Nanobody design against a PepSY domain-containing protein

The target was a PepSY domain-containing protein from Elstera.

Target sequence: MLRFASAALALTLIAGGASAATLCKPAATPVSEDSVREMLTGKGYKDLKFGKDDGCMEAKGHNAAGKRVEIYIDPANGQIVKVKGE

Starting nanobody, numbered sequentially along the chain: QVQLVESGGGLVQAGGSLRLACIASGRTFIINAMAWFRQAPGKEREFVAAITTYNDRTYYGESVKGRFTISRDNAKNTVYLQMNRLKPEDTAVYFCAALVGLVRDYRNEKNYDFWGQGTQVTVSS

Here is the predicted structure of the unmutated complex.
């Protein structure tokens, strides 16, 4: 009496790429650059140039003391989430 | 997070004045506006006043315009409400609120991200 037990080895290949989380999530309807400029200018920032980085709206310029800064703004709500250079 | 602590409430006679203060503490968020709301017993929460931190623009509820003044001290992360010519109808719990984003409507309570516990103001006849 021989019982053949076929052990089917199921190899589940998980093609895993680690997704790097961005600082901000893209917004379908982002806050306007003009409204963010008004807010940042009122806080004393100057020489502002806008771009995108890490999913955020990014403003490069100078603070009131004249130091170079990079300001990261959540495009969904206009919140300042990070300031580099201060 | 942001913590908001109100002070300056109490009992005052009609025609009197009170000054409320709200101190913001916490290091995670940059505040763009602070506001006062109030709630009388059995009533919905009502907008009182707001001030933006970046251009000091002020907004007032119609029932308090001309009698109340909102102001702030940026160095102390403090907002004030000077309440003059108080009426019994001003009796309520007054709440401080803070906004960390950008909005079009500073009167809408749903736009505010952080809230204090409130301070009681009672105006007797």
């Amino acid at each position: 009496m021989l019982r053949f037990a076929s052990a089917a080895l199921a190899l589940t290949l998980i093609a895993g790429g680690a997704s790097a989380a961005t600082l901000c999530k893209p917004a379908a309807t982002p806050v306007s650059e003009d409204s963010v400029r008004e807010m940042l200018t009122g806080k004393g920032y100057k020489d502002l140039k806008f771009g995108k980085d890490d999913g955020c709206m990014e403003a490069k310029g100078h603070n009131a003391a004249g130091k170079r800064v990079e300001i990261y703004i959540d495009p969904a709500n206009g919140q300042i989430v990070k300031v580099k250079g201060e | 997070q942001v913590q908001l602590v109100e002070s300056g409430g109490g009992l005052v006679q009609a025609g009197g004045s009170l000054r409320l203060a709200c101190i913001a503490s916490g290091r995670t968020f940059i505040i763009n506006a602070m506001a006062w709301f109030r709630q009388a017993p059995g009533k919905e929460r009502e907008f009182v006043a707001a001030i933006t931190t970046y251009n000091d623009r002020t907004y007032y509820g119609e029932s308090v315009k001309g009698r109340f003044t909102i102001s702030r001290d940026n160095a102390k992360n403090t907002v004030y409400l000077q309440m003059n010519r108080l009426k019994p109808e001003d009796t309520a719990v007054y709440f401080c609120a803070a906004l960390v984003g950008l909005v079009r409507d500073y009167r809408n309570e749903k736009n505010y991200d952080f809230w204090g516990q409130g301070t009681q103001v009672t105006v007797s006849s």

All structures and binding effects described here were predicted by computation, and none was measured.

Trial 1. Replacing glycine 101 with tyrosine in the binder's CDR3 loop was predicted to impair binding severely. Gly101 had only grazed the target's Asn77, Gly78 and Gln79, and the variant could not be placed reliably on the target. Glycine has no side chain and permits unusual backbone angles, so tyrosine may have been too bulky or too restrictive. The starting design remained the parent sequence, meaning the best so far and the basis for the next replacement.

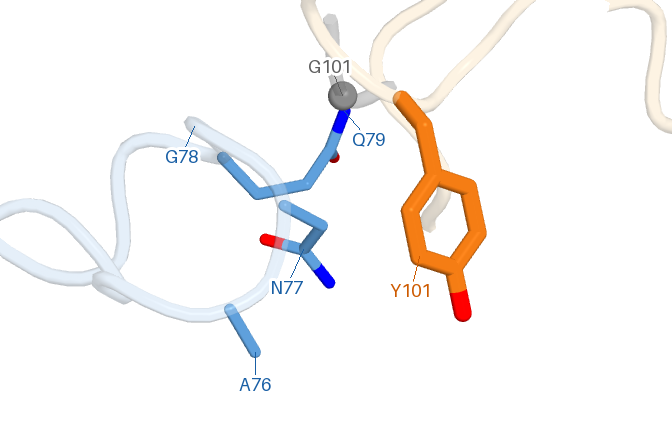
Glycine 101 to tyrosine beside target Ala76, Asn77, Gly78 and Gln79, with the old side chain gray, the new one orange and target residues blue. Only one of the repeated predictions is pictured each time, with dashes for its possible hydrogen bonds; the text counts only contacts that most of the models share.

Trial 2. Changing aspartate 113 to asparagine in CDR3 gave a variant that outperformed the parent sequence in silico. Neither residue kept a steady contact with the target, so the contacts did not explain the gain. The replacement removed a negative charge with little change in shape, and any effect was presumably indirect. Asn113 was carried forward.

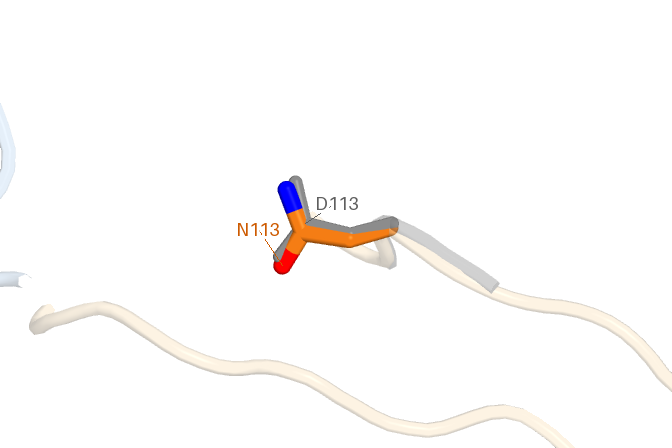
Aspartate 113 to asparagine, with no target residue near enough to draw.

Trial 3. With leucine 102 changed to phenylalanine in CDR3, computed binding went down sharply. Leu102 had nestled against Ser35, Val36 and Met39 of a target helix and Gly78 of a target loop, while its backbone hydrogen-bonded to the backbone of target Asn77. The variant had no dependable pose. Both side chains are hydrophobic, which suggested that this site was selective for shape and could not accommodate a rigid ring. Leu102 stayed.

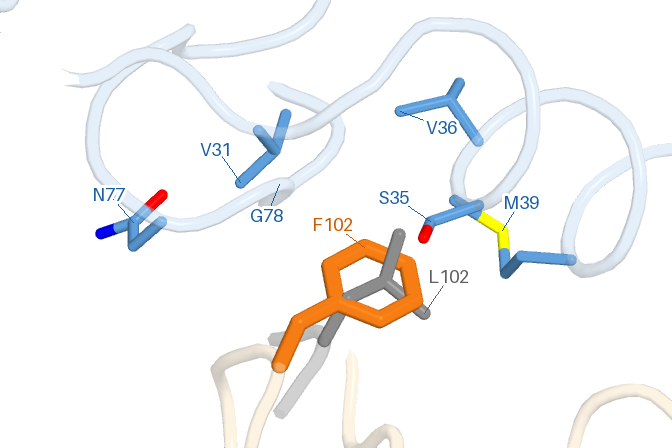
Leucine 102 to phenylalanine among target Val31, Ser35, Val36, Met39, Asn77 and Gly78.

Trial 4. The replacement of glycine 101 with asparagine was predicted to bind worse. The new side chain rested against target Asn77, and the binder shifted. Binder Ile30 and Val100 gained backbone hydrogen bonds to target Gln79, but Val100 lost its packing on that residue, and binder Asn32 lost its hydrogen bond to target Lys43. Making room for even a modest side chain appeared to cost more than the new bonds repaid, and glycine was kept.

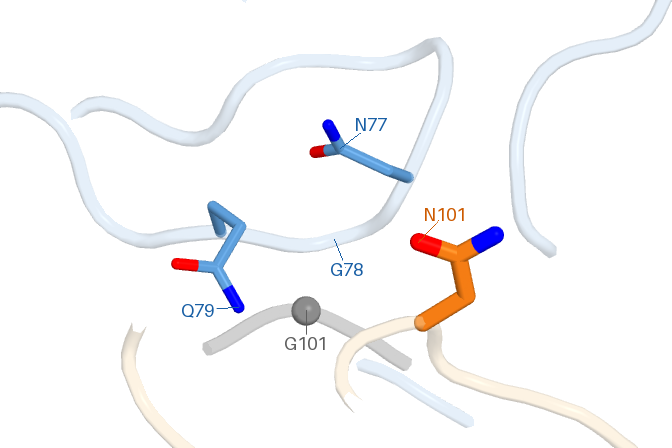
Glycine 101 to asparagine beside target Asn77, Gly78 and Gln79.

Trial 5. Changing asparagine 55 to leucine in CDR2 had a strongly negative predicted effect. In the parent sequence, Asn55 had formed a hydrogen bond with Glu38 on the target helix, whereas the variant found no convincing position on the target. Leucine is similar in size, but its side chain cannot donate a hydrogen bond, so it probably left the carboxylate facing an unsuitable nonpolar neighbor. The replacement was discarded.

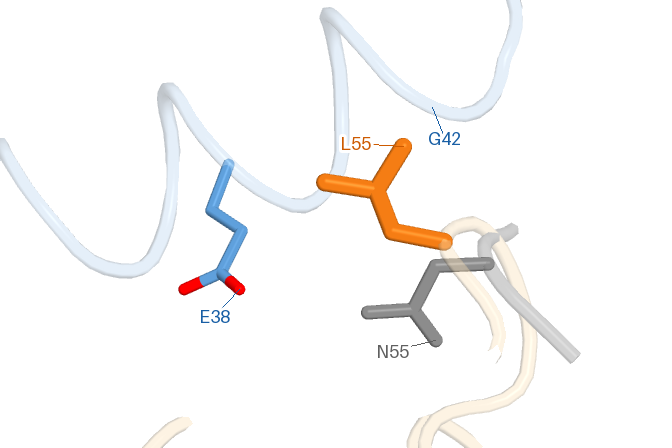
Asparagine 55 to leucine near target Glu38 and Gly42.

Trial 6. When arginine 57 was changed to glycine in CDR2, the variant underperformed in silico. Arg57 had made a salt bridge with target Glu38, and glycine held no lasting contact. Loss of the charge pair was the simplest explanation, although glycine could also have loosened the loop. Arg57 was retained.

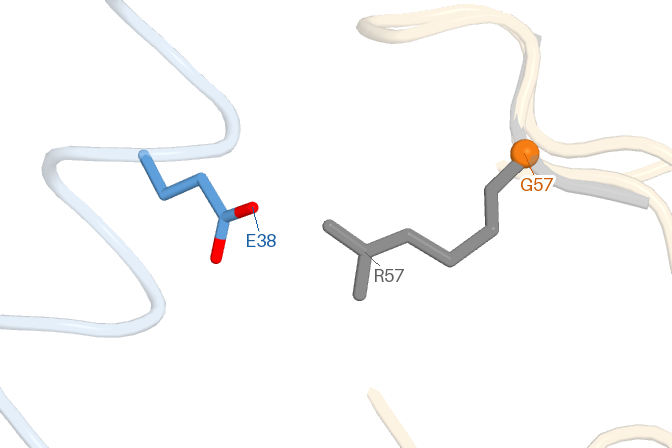
Arginine 57 to glycine near target Glu38.

Trial 7. Replacing tyrosine 54 with arginine in CDR2 was predicted to bind far worse. Tyr54 had lain against the target's Glu38, Met39 and Gly42, and no trustworthy pose emerged for the variant. A glycine in a helix leaves a shallow surface that a flat ring can cover. A flexible, charged side chain probably covered it poorly, even with an acidic residue nearby. The parent sequence was unchanged.

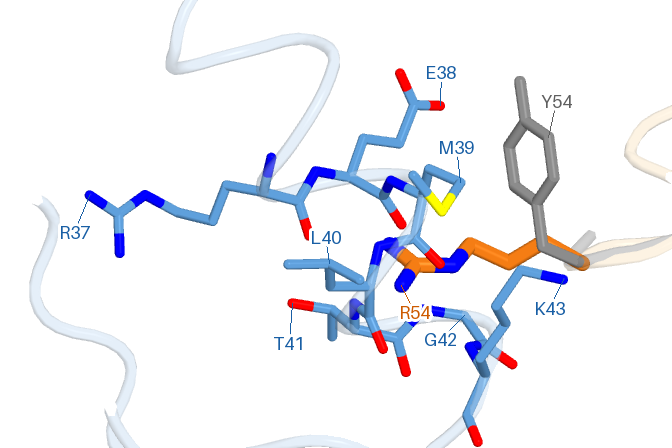
Tyrosine 54 to arginine, with the variant laid onto the earlier design's pose beside target Arg37, Glu38, Met39, Leu40, Thr41, Gly42 and Lys43.

Trial 8. Computed binding went down when leucine 102 became methionine. Met102 preserved the packing against target Ser35, Val36, Met39 and Gly78, along with the backbone hydrogen bond to Asn77, although binder Tyr54 no longer leaned on target Glu38. Touching the same residues need not mean fitting them equally well. Together with the phenylalanine result, this suggested a preference for the compact, branched shape of leucine, which was kept.

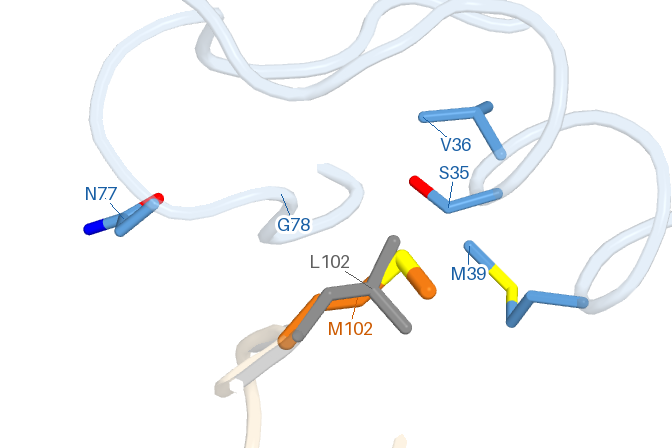
Leucine 102 to methionine among target Ser35, Val36, Met39, Asn77 and Gly78.

Trial 9. The change of tyrosine 54 to valine was predicted to impair binding greatly. The ring that had covered target Glu38, Met39 and Gly42 was gone, and the complex could not be modelled with confidence. Valine is hydrophobic but short, and it probably could not span that stretch of helix. Tyrosine remained in place.

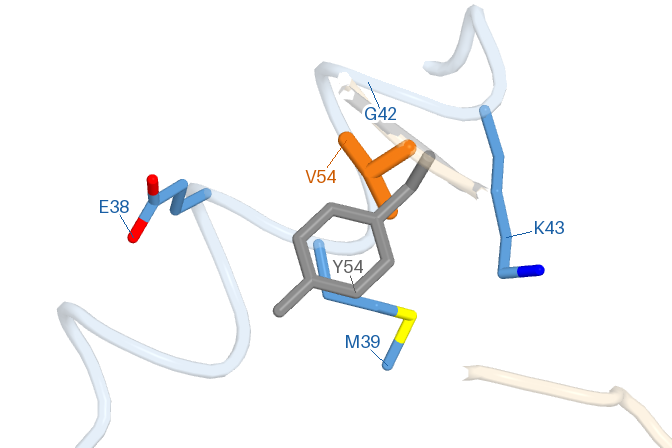
Tyrosine 54 to valine, with the variant laid onto the earlier design's pose beside target Glu38, Met39, Gly42 and Lys43.

Trial 10. Changing phenylalanine 29 to aspartate in CDR1 was predicted to improve binding. Phe29 had rested on target Gln79, whereas Asp29 made a backbone hydrogen bond to target Lys43. Because that bond came from the main chain, it was no evidence of a charge pair between aspartate and lysine. The loop may instead have settled into a more favorable position. Asp29 joined Asn113 in the parent sequence.

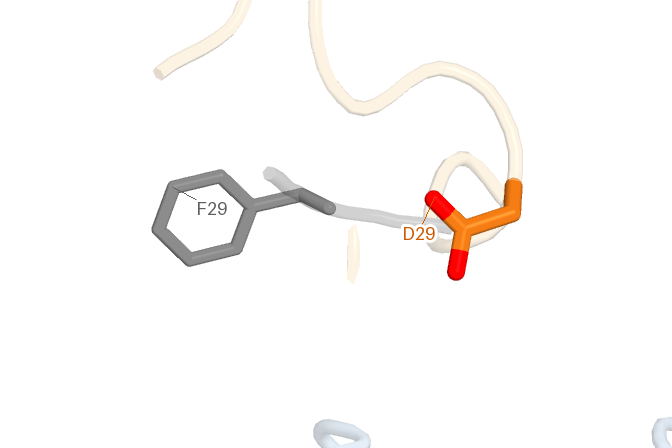
Phenylalanine 29 to aspartate, with the old binder laid onto the new pose and no target residue close enough to draw.

Trial 11. For asparagine 55 to lysine, the predicted effect was negative. The hydrogen bond from Asn55 to target Glu38 gave way to a salt bridge and packing against the same residue. Opposite charges attract, but pairing them requires shedding water and, for lysine, restraining a long chain. With leucine also disfavored, the position seemed to suit a short polar group, and Asn55 stayed.

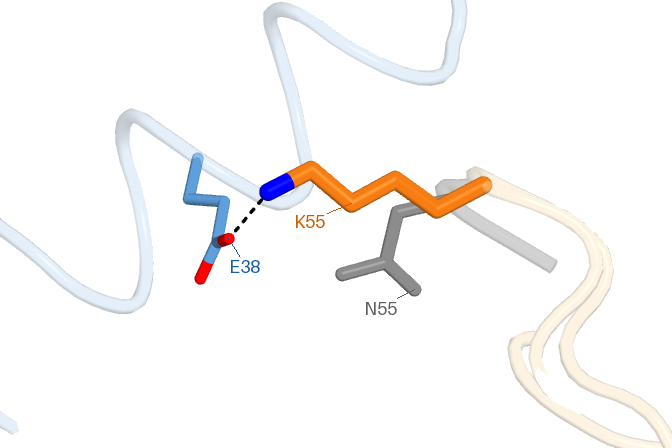
Asparagine 55 to lysine beside target Glu38.

Trial 12. Replacing tyrosine 54 with tryptophan left computed binding about the same. Trp54 lay against target Glu38, Met39 and Gly42 just as tyrosine had. The tolerance of a second broad aromatic side chain, unlike arginine or valine, supported the idea that this surface favored a flat ring. The extra bulk brought no clear advantage, so tyrosine was retained.

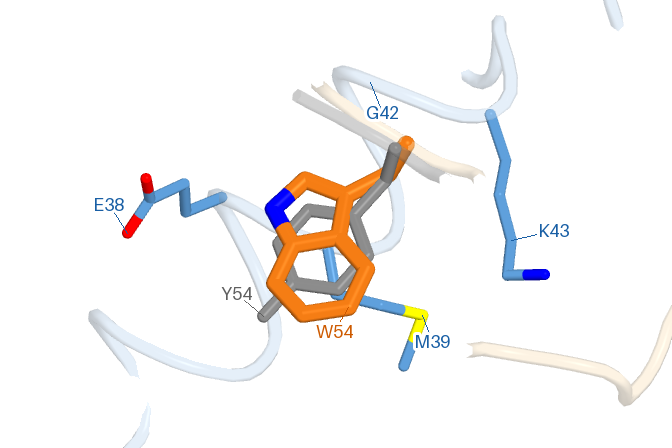
Tyrosine 54 to tryptophan against target Glu38, Met39, Gly42 and Lys43.

Trial 13. The variant with glycine 101 changed to leucine underperformed in silico by a wide margin. Leu101 pressed against target Asn77 and Gln79, which glycine had only brushed, so the closer contact brought no benefit. Aromatic, polar and aliphatic side chains had now all been disfavored here. The likely reason was that the loop needed glycine's small size or backbone freedom to seat the neighboring Leu102. Gly101 stayed.

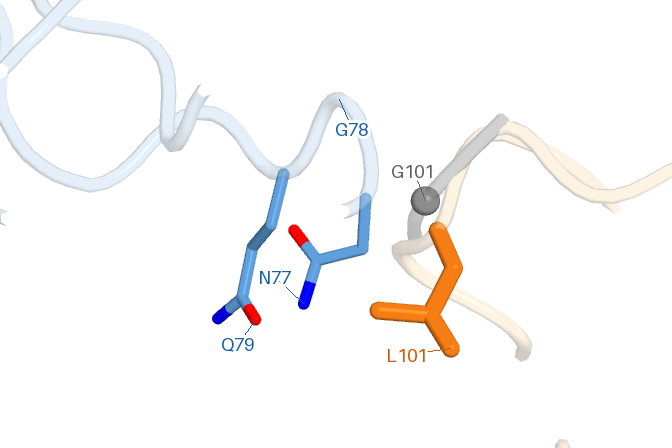
Glycine 101 to leucine beside target Asn77, Gly78 and Gln79.

Trial 14. With tyrosine 54 replaced by phenylalanine, the binder was predicted to bind worse. The ring still covered target Met39 and Gly42 but no longer packed against Glu38. Phenylalanine lacks only the hydroxyl group of tyrosine, so an aromatic ring alone appeared insufficient. Tyrosine and tryptophan both reach farther and carry a polar group, and either feature might have suited the glutamate. The replacement was not kept.

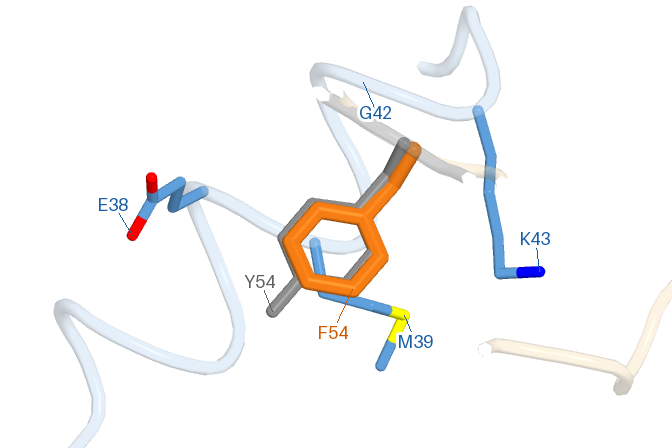
Tyrosine 54 to phenylalanine against target Glu38, Met39, Gly42 and Lys43.

Trial 15. Computed binding went up when valine 100 was changed to leucine in CDR3. Both residues packed against target Gln79, so the gain came without a new partner. Glutamine has a nonpolar stretch beneath its amide, and the longer leucine may have covered this more fully. Leu100 was carried forward with Asp29 and Asn113.

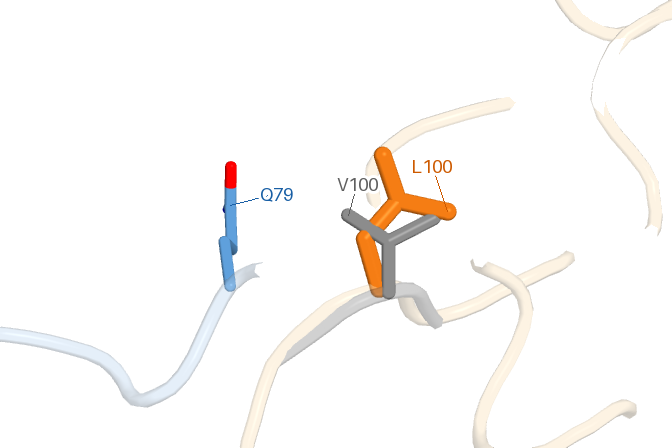
Valine 100 to leucine beside target Gln79.

Trial 16. Changing the new leucine 100 to aspartate had a negative predicted effect. Asp100 remained against target Gln79 and added a hydrogen bond to it. The cost of partly removing a carboxylate from water probably outweighed that bond, which was consistent with a position that favored nonpolar coverage. Leu100 remained in the parent sequence.

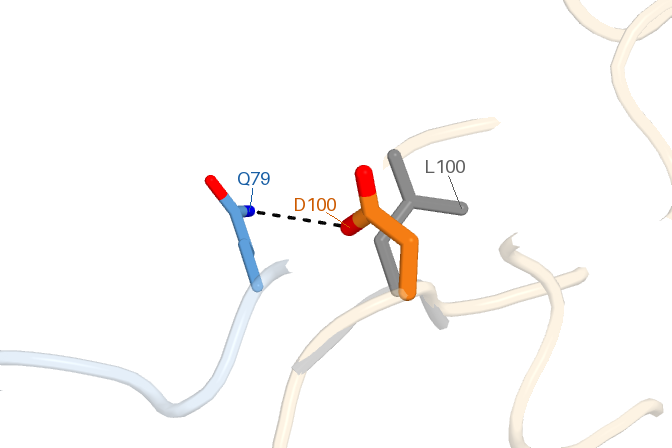
Leucine 100 to aspartate beside target Gln79.

Trial 17. The replacement of arginine 104 with lysine in CDR3 was neutral in silico. Neither side chain engaged the target steadily, and the positive charge was preserved. So conservative a change said little about whether the charge itself mattered. Arg104 was kept.

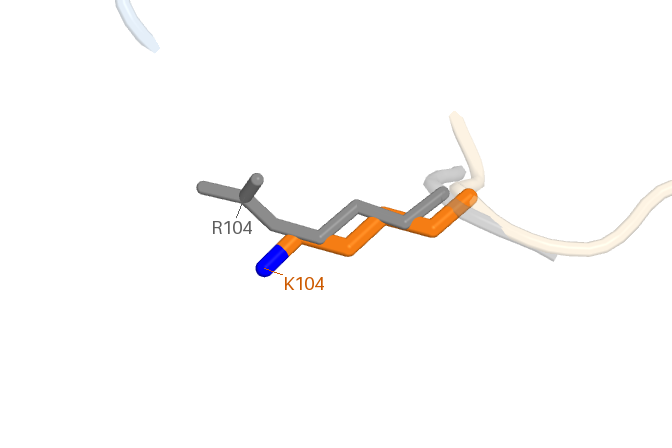
Arginine 104 to lysine, with no target residue near enough to draw.

Trial 18. Changing aspartate 105 to asparagine in CDR3 made no appreciable difference to predicted binding. The position had no persistent target contact before or after. The same chemical change had been favorable at position 113, so removing a negative charge was evidently not a general route to improvement. The parent sequence kept Asp105.

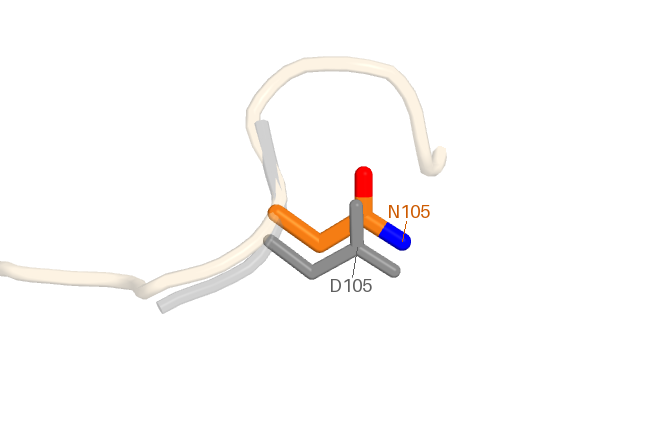
Aspartate 105 to asparagine, with no target residue within drawing range.

Trial 19. With aspartate 29 changed to tyrosine, the variant was predicted to bind about as well as the parent sequence. Tyr29 preserved the backbone hydrogen bond to target Lys43 and added packing against target Val83. That two such different residues performed alike suggested that the shared backbone bond mattered more than charge or the added packing. Asp29 was retained.

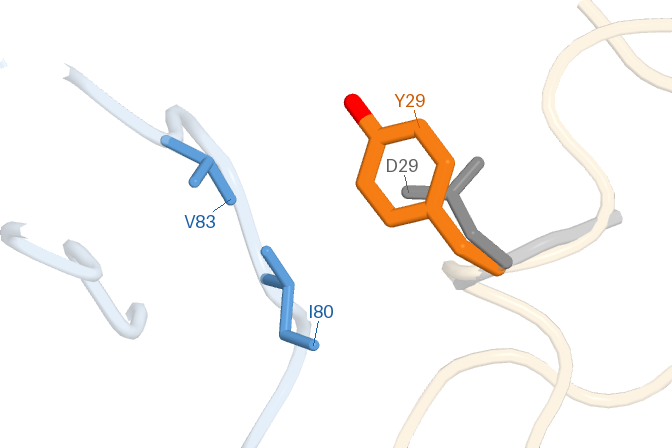
Aspartate 29 to tyrosine near target Ile80 and Val83.

The best design overall was the parent sequence established in trial 15. It carried phenylalanine 29 to aspartate, valine 100 to leucine and aspartate 113 to asparagine. It was predicted to bind far better than the starting nanobody, and its interface was modelled with confidence.

Final sequence: QVQLVESGGGLVQAGGSLRLACIASGRTDIINAMAWFRQAPGKEREFVAAITTYNDRTYYGESVKGRFTISRDNAKNTVYLQMNRLKPEDTAVYFCAALLGLVRDYRNEKNYNFWGQGTQVTVSS

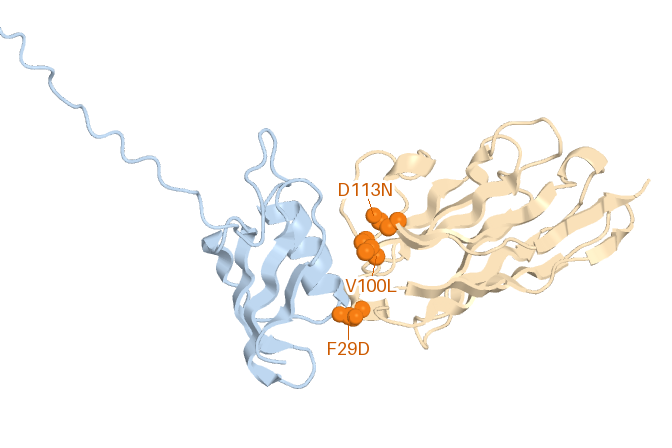
The whole final complex, with the target pale blue, the binder pale orange and the side chains that differ from the start shown as orange spheres.

The predictions favored a binder that spanned the target's helical surface from Ser35 to Lys43 and its loop from Asn77 to Ile80. In CDR3, they favored leucine at 102 to bridge helix and loop, glycine at 101, and leucine at 100 against target Gln79. In CDR2, they favored tyrosine or tryptophan at 54 over target Glu38, Met39 and Gly42, and asparagine at 55 to hydrogen-bond with Glu38. Arginine at 57 was preferred to glycine, although its salt bridge was not among the final model's contacts.

In CDR1, target Lys43 was held by hydrogen bonds from Asn32 and the backbones of residues 29 and 31, while Ile30 lay against target Ile80 and Asn32 against target Met39. Aspartate and tyrosine served about equally at 29, and positions 30 to 32 were untested. Away from the interface, asparagine was favored at 113 for reasons the contacts did not reveal.

The predictions argued against adding a side chain at 101, altering the shape of Leu102, shrinking or charging the ring at 54, and placing leucine or lysine at 55 or aspartate at 100. Overall, they favored a close fit of shape, which an added hydrogen bond or salt bridge did not make up for.